An asparagine on a helix, flanked by charged residues and a patch of nonpolar side chains, sits at the center of this site on the type IV pilus assembly protein PilZ from Oleidesulfovibrio. Facing it is a 73-residue minibinder. All structures and outcomes here are computed, from predicted models of the interface, and none is measured.

Target sequence: MDDRRRRLRVPARYAVHLEYGGSRNRALTLDLSLRGALCIAHPPLPVGAACRFLLTLAEGYELSVDAEVVRAESDETALRFTAMSPETYAHLRNMVELLAGDADGVEAEETVPFQ

Starting binder: MPLEEFERKAREFAEAHNLRLYRRVRRRQIGDITEYSVEFISPDGTLVRLAEFIEDGRYRLAVYTAQGGIFIQ

Here is the predicted structure of the unmutated complex.
Amino acid sequence: MDDRRRRLRVPARYAVHLEYGGSRNRALTLDLSLRGALCIAHPPLPVGAACRFLLTLAEGYELSVDAEVVRAESDETALRFTAMSPETYAHLRNMVELLAGDADGVEAEETVPFQ
Amino acid sequence: MPLEEFERKAREFAEAHNLRLYRRVRRRQIGDITEYSVEFISPDGTLVRLAEFIEDGRYRLAVYTAQGGIFIQ
Repeated sequence: MDDRRRRLRVPARYAVHLEYGGSRNRALTLDLSLRGALCIAHPPLPVGAACRFLLTLAEGYELSVDAEVVRAESDETALRFTAMSPETYAHLRNMVELLAGDADGVEAEETVPFQ
Repeated sequence: MPLEEFERKAREFAEAHNLRLYRRVRRRQIGDITEYSVEFISPDGTLVRLAEFIEDGRYRLAVYTAQGGIFIQ
């Protein structure tokens, strides 16, 4: 599981929901990676809380990621992603990669030998 | 055939949306999901990624932009 893209954090402003204690509350991401997100949430969730990070990709299609609050200060809530389905991971990976771009071309090429 | 089918879909998508190839098609394996993806660049310089996910004979097609994911099906 040596995937450098899990460490990549990108500025990202997505309107998401955090589900905690049976309540679903709006939040806004400040950055996003394959390992977690920094969100503005009102109220911020308590440190240690298990929650679900819900991001709508399209009308009627929502990604769900299990997460844990690792830091909460002021209105910022930092989440560590703890579990997601392979399909959710695939979508999130594509989103993070696209937002990071490759303007410098420094990312390793993942060449598929199939032609 | 899945690669050839994806390449056809990608060409049709690019023509329909006036997109140019930015990164060639690549294949990845994520558990039981086979993913083909390609990146295009639009005339205004923004990147668009088209991806197809194949799992247990089911096909799903997705488009990603700077605004998030936009699904075709």

That asparagine is the target's Asn94, and the binder starts by laying its strands across the helix that carries it. The binder's Glu35 and Arg49 hydrogen-bond to Asn94, while its Arg26, Arg28 and Arg49 form salt bridges with target Glu97. Binder Ile30, Ile33, Phe53 and Tyr64 cover the target's surface from Pro86 to Met95. Each step mutates the working design, the best so far, and is compared with it.

What does F53L do in the binder's fourth strand? The ranking is about the same, so Phe53 stays. The phenylalanine lies against the target's Ala90 and His91, whereas leucine keeps only Ala90. Binder Leu47 picks up target Leu98, which may offset the loss.

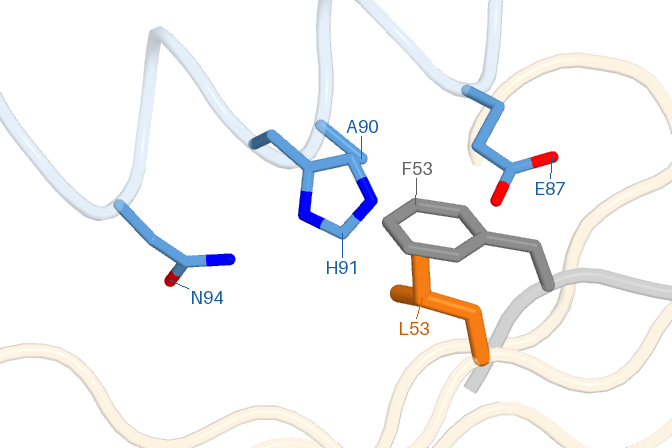
F53L near target Glu87, Ala90, His91 and Asn94, with the old side chain gray, the new one orange and target residues blue. In every panel, a dashed line is a polar contact in that particular model; the description keeps to bonds found in a majority of the models.

How does E39D, in the third strand, fare? It ranks better and becomes the working design. Binder Glu39 only grazes target Leu98, and the shorter aspartate has no lasting contact. The binder repositions, however: its Glu35 gains a salt bridge with target Arg93, its Arg49 meets Leu98, and its Arg60 hydrogen-bonds to target Tyr61. The benefit is probably indirect, perhaps from drawing a charge back from a nonpolar surface.

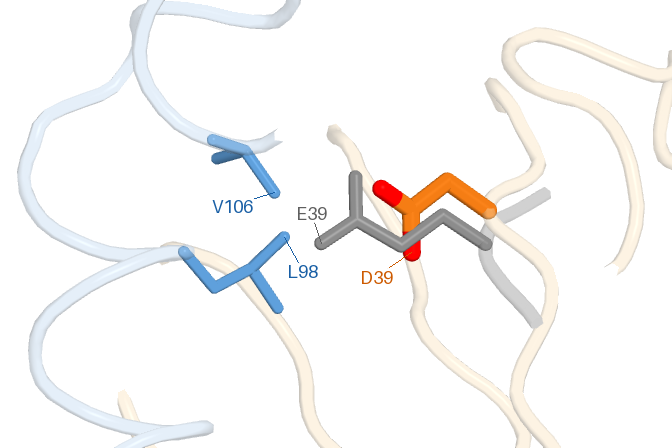
E39D with target Leu98 and Val106.

What comes of L47I in the fourth strand? Predicted affinity is essentially unchanged, and leucine is retained. Isoleucine, branched closer to the backbone, loosens the contact with target Leu98. The binder moves so that its Ile30 reaches target Tyr89 while its Arg60 loses the hydrogen bond to Tyr61, possibly an even trade.

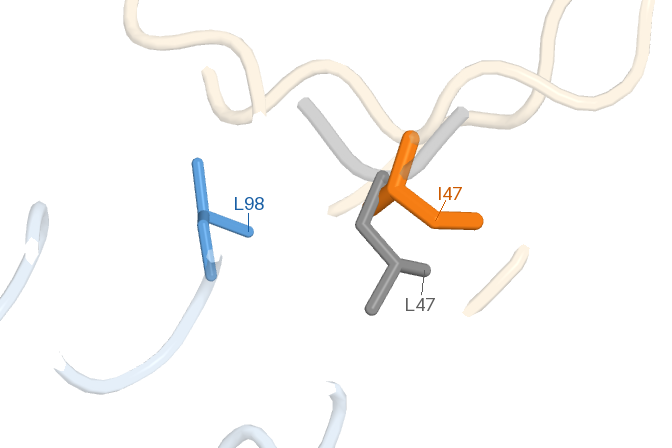
L47I beside target Leu98.

And if L47I is paired with Y22R in the first strand? The pair ranks level with the working design and is set aside. Neither tyrosine nor arginine at binder position 22 engages the target, and Ile47 again only brushes target Leu98. The added charge seems to have no partner.

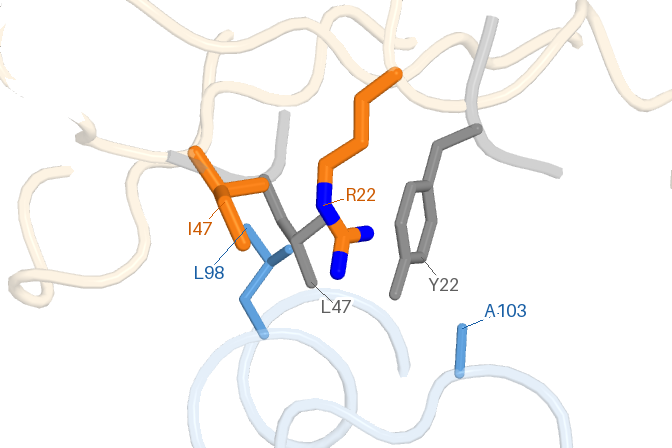
L47I and Y22R with target Leu98 and Ala103.

What is the effect of Q29I in the second strand? The computed effect is neutral, and Gln29 remains. Neither side chain holds a contact with the target, so the extra nonpolar surface apparently has nothing to cover. The hydrogen bond from binder Arg60 to target Tyr61 disappears at no evident cost.

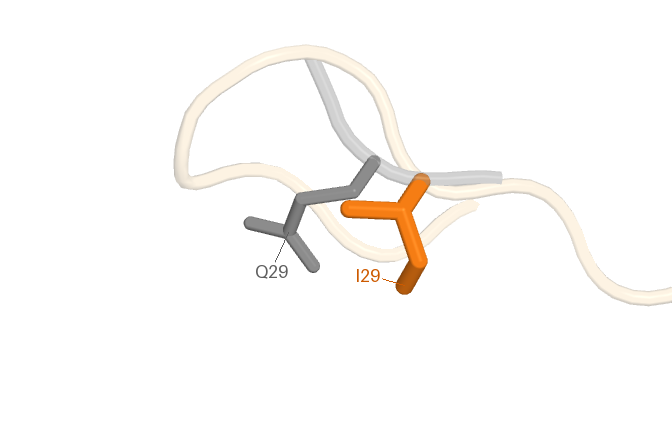
Q29I, with no target residue close enough to draw.

What happens when D39H and A51R enter the third and fourth strands together? The binder is predicted to bind far more weakly, and both are dropped. Its His39 skims target Leu98. Its Arg51, replacing an alanine that just reaches target Asn94, forms a salt bridge with Glu87 and lies against Ala90. Yet the binder is displaced, and despite some new contacts its Arg26, Arg28 and Ile30 part from target Glu97, Arg93 and Pro86, respectively. A long side chain may crowd the helix, though this step cannot separate the two mutations.

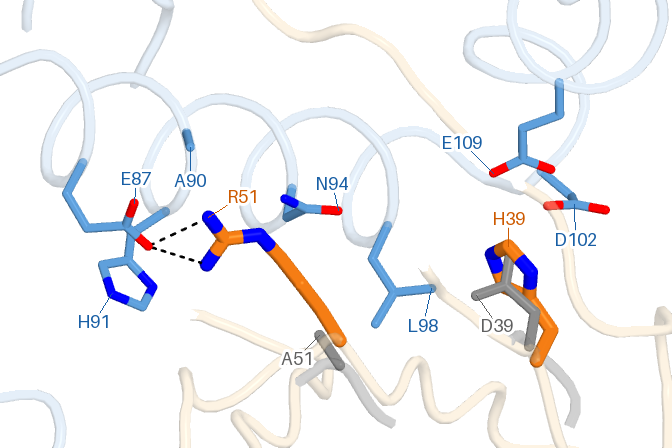
A51R and D39H among target Glu87, Ala90, His91, Asn94 and Leu98.

How does the fourth strand respond to R49N? This mutation ranks far worse, so Arg49 is kept. The arginine hydrogen-bonds to target Asn94, pairs with Glu97, and rests against Asn94 and Leu98. Asparagine, short and uncharged, retains only Leu98. As the binder resettles, its Arg28 and Tyr64 also lose hydrogen bonds to Asn94, and its Glu55 nears the like-charged target Glu87. Arginine's reach and charge appear to hold a wider network together.

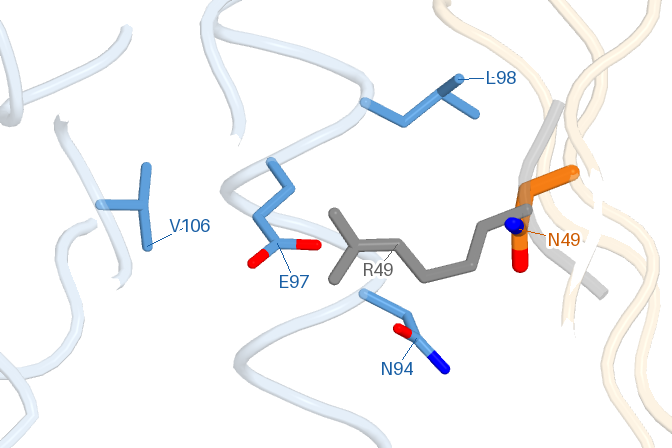
R49N facing target Asn94, Glu97, Leu98 and Val106.

What about R23M and R26E, in the first and second strands? Predicted affinity hardly moves, and the working design stands. Binder Arg23 gives up faint contacts with target Asp102 and Ala103, Arg26 gives up its salt bridge with Glu97, and neither replacement engages the target. Binder Ile72 also leaves target Leu57. The Arg26 bridge looks dispensable, perhaps because other arginines also serve Glu97.

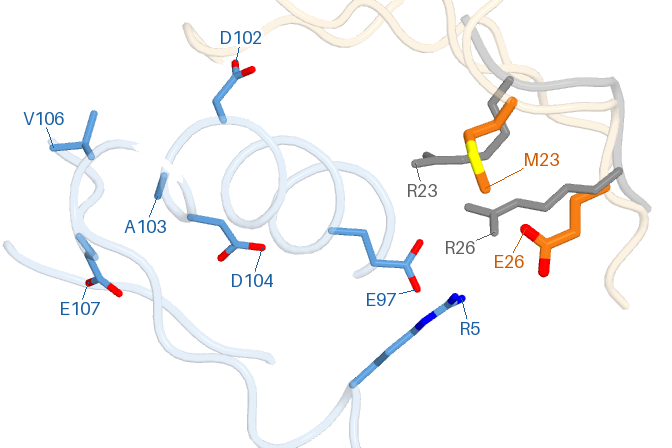
R23M and R26E near target Glu97, Asp102, Ala103, Asp104 and Glu107.

Where does combining the loop mutation G31L with E35N in the third strand lead? The combination is computed to be unfavorable and is not adopted. Binder Leu31 makes new contacts with target Pro86 and Tyr89, but Asn35 keeps neither the glutamate's salt bridge with Arg93 nor its hydrogen bond to Asn94. The binder also shifts, pulling its Arg26 from Glu97 and its Arg28 from Arg93. Losing the acid is a plausible cause, but so is losing a flexible glycine.

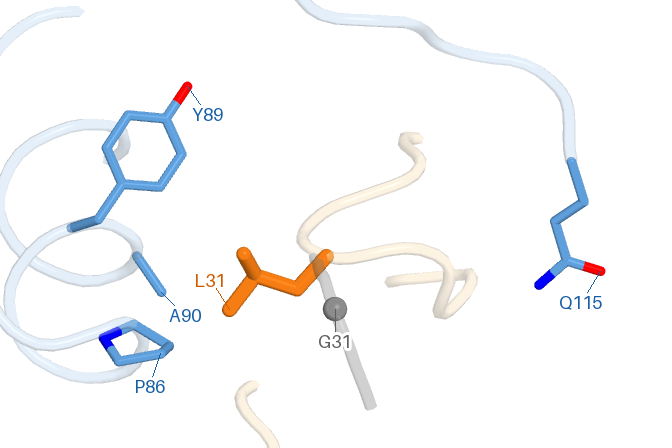
G31L with target Pro86, Tyr89, Ala90 and Gln115.

What follows from A66S in a loop and I70V in the sixth strand? Predicted affinity is higher, and both mutations join the working design. Binder Ser66, like the alanine, lightly touches target Leu98 and Leu99, and Val70 keeps the isoleucine's contacts with Leu57 and Met95. The difference lies in how the binder sits. Its Tyr64 now meets Leu98, its Arg60 lies against Tyr61, and its Gly68 backbone hydrogen-bonds to target Tyr14, although those same Tyr64 and Arg60 side chains lose hydrogen bonds. The smaller valine may allow a closer fit, but neither mutation can be credited alone.

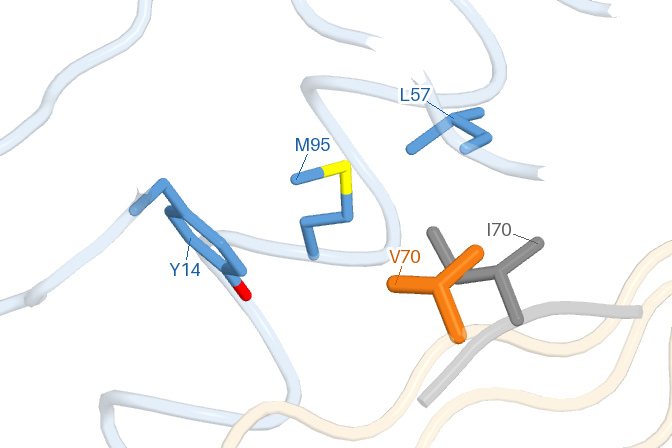
I70V beside target Tyr14, Leu57 and Met95.

What does an aromatic ring do in L47Y? The design ranks much as before, and the mutation is left behind. Binder Leu47 now rests against target Gly101, and tyrosine exchanges that for a glancing contact with Leu98. The ring seems to fit without adding anything.

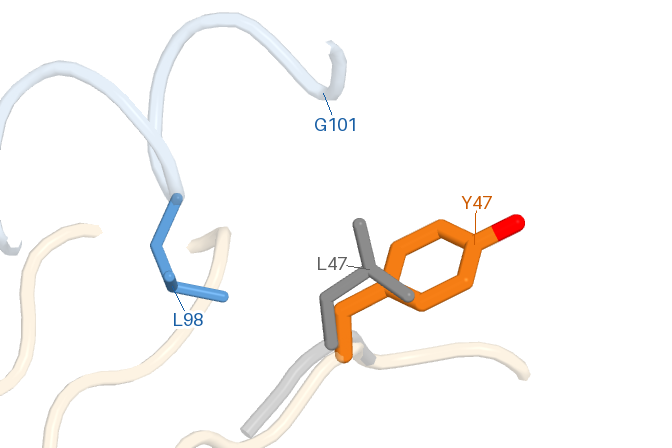
L47Y near target Leu98 and Gly101.

How does I72N play out in the sixth strand? It is predicted to bind more weakly, so Ile72 stays. The isoleucine nestles against target Leu57 and Tyr61, while asparagine only grazes Tyr61, and binder Arg60 comes off that ring as well. A polar amide is probably a poor cover for this nonpolar patch, even with binder Tyr64 regaining its hydrogen bond to Asn94.

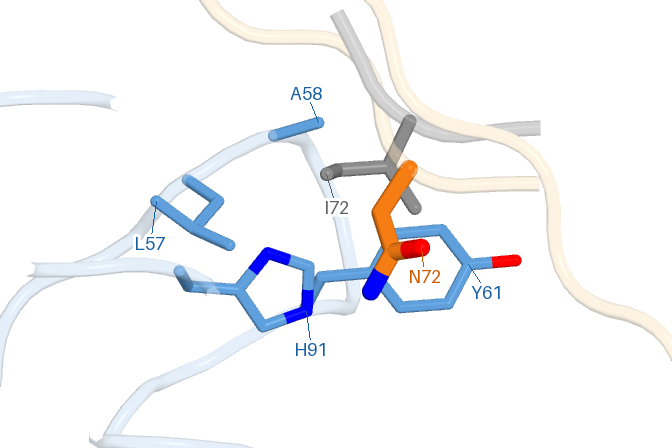
I72N with target Leu57, Ala58, Tyr61 and His91.

What results from the loop mutation R24P together with L47I? The ranking holds steady, and neither is taken up. Binder Pro24 brushes target Val112 and Phe114, much as the arginine brushes Phe114, and Ile47 contacts Leu98 in place of Gly101. Binder Ser66 gains Leu98 as Tyr64 loses it, and binder Arg23 loses a hydrogen bond to the backbone of target Ala103. These exchanges seem to balance.

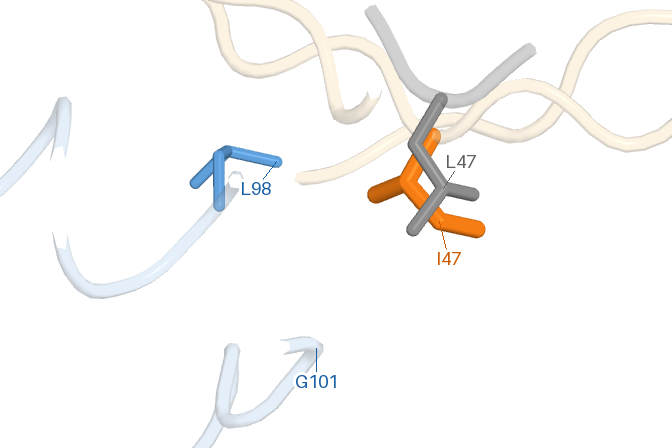
L47I between target Leu98 and Gly101.

What do the loop mutations V25W and S66R bring? Predicted affinity is much lower, and the pair is discarded. Binder Val25 sits against target Phe114, but tryptophan loses that contact and just reaches Glu110. Binder Arg66 skims target Tyr14, Leu98, Leu99 and Gly101 without settling against any, and binder Leu47 and Arg60 come away from Gly101 and Tyr61. Either large side chain could be a poor fit, and their effects cannot be told apart.

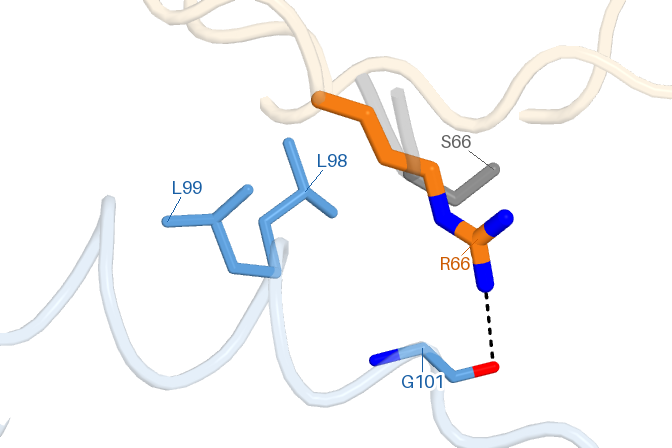
S66R near target Leu98, Leu99 and Gly101.

What changes with R28K in the second strand? The design ranks about equal, and arginine is retained. Binder Arg28 hydrogen-bonds to target Asn94 and pairs with Glu97 and Glu107. Lysine keeps the Glu107 salt bridge but lets go of Asn94 and Glu97, and both side chains sit near the like-charged target Arg93. A positive charge may be all this position needs.

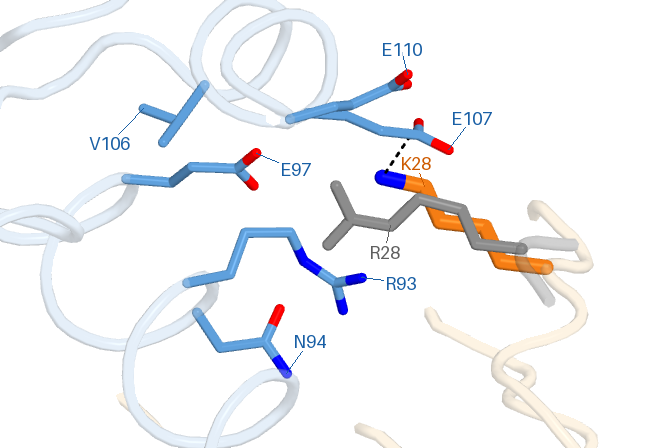
R28K among target Arg93, Asn94, Glu97, Glu107 and Glu110.

What does V70A do to the sixth strand's fit? It ranks worse, leaving Val70 in place. Alanine still touches target Leu57 but no longer reaches Met95, and binder Tyr64 loses Leu98. Valine and isoleucine both span Leu57 and Met95, so a lone methyl group is probably too small.

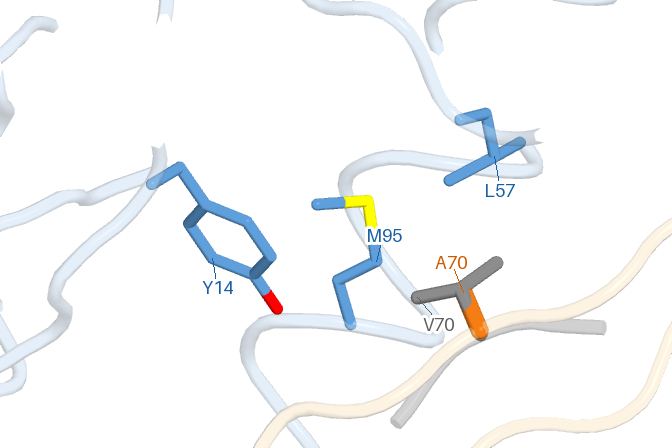
V70A with target Tyr14, Leu57 and Met95.

And I72V, further along that strand? Computed affinity stays about where it is, and the working design keeps isoleucine. Valine preserves the contacts with target Leu57 and Tyr61. Set beside the asparagine result, this suggests that nonpolar character matters more here than exact length.

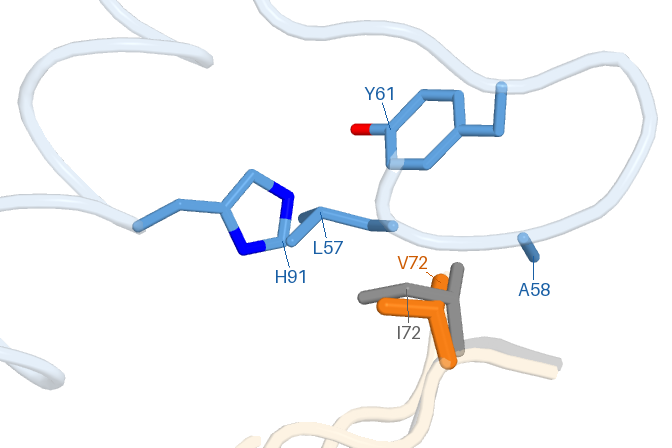
I72V against target Leu57, Ala58, Tyr61 and His91.

How does the flexible side chain of L47M compare? It makes no clear difference to the ranking and is not carried forward. Methionine contacts target Leu98 instead of Gly101. With leucine, isoleucine, tyrosine and methionine all ranking alike, binder position 47 appears permissive.

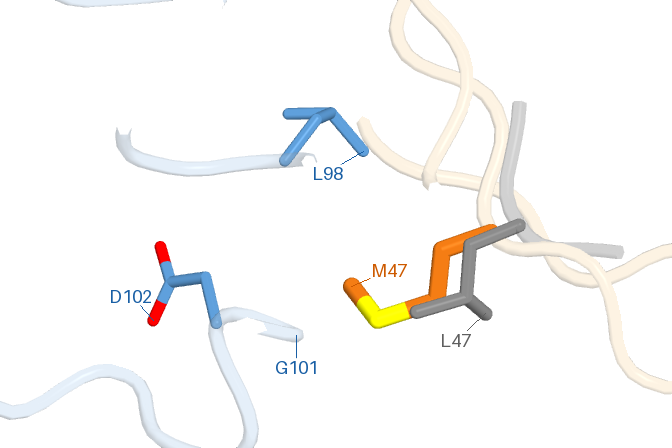
L47M near target Leu98, Gly101 and Asp102.

Which design is best overall? It is the one carrying E39D, A66S and I70V, which ranks far better than the start and has a confidently predicted interface.

Final binder: MPLEEFERKAREFAEAHNLRLYRRVRRRQIGDITEYSVDFISPDGTLVRLAEFIEDGRYRLAVYTSQGGVFIQ

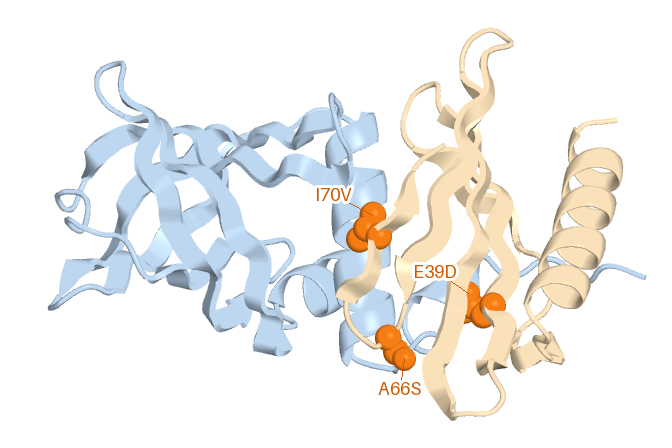
The whole final complex, with the target pale blue, the binder pale orange and side chains that differ from the start as orange spheres.

What, then, does this target want from a binder? The predictions favor a long, positive side chain at binder position 49, where arginine ties together target Asn94, Glu97 and Leu98. Around it, the modelled interface uses an acid at 35 for target Arg93 and Asn94, arginine or lysine at 28 for Glu107, and Arg60 for Glu87. Binder Ile30, Ile33, Phe53 and Tyr64 cover the helix, and aspartate is preferred to glutamate at 39. Target Leu57, Tyr61 and Met95 call for medium-sized nonpolar side chains: valine at binder position 70, favored together with Ser66, and isoleucine or valine at 72. Binder positions 22, 29 and 47 tolerate the changes tried.

The predictions argue against asparagine at 49 or 72 and alanine at 70. They also disfavor D39H with A51R, G31L with E35N, and V25W with S66R, though only as pairs. Each pair adds bulk near the interface, and none of its new contacts makes up for what is lost.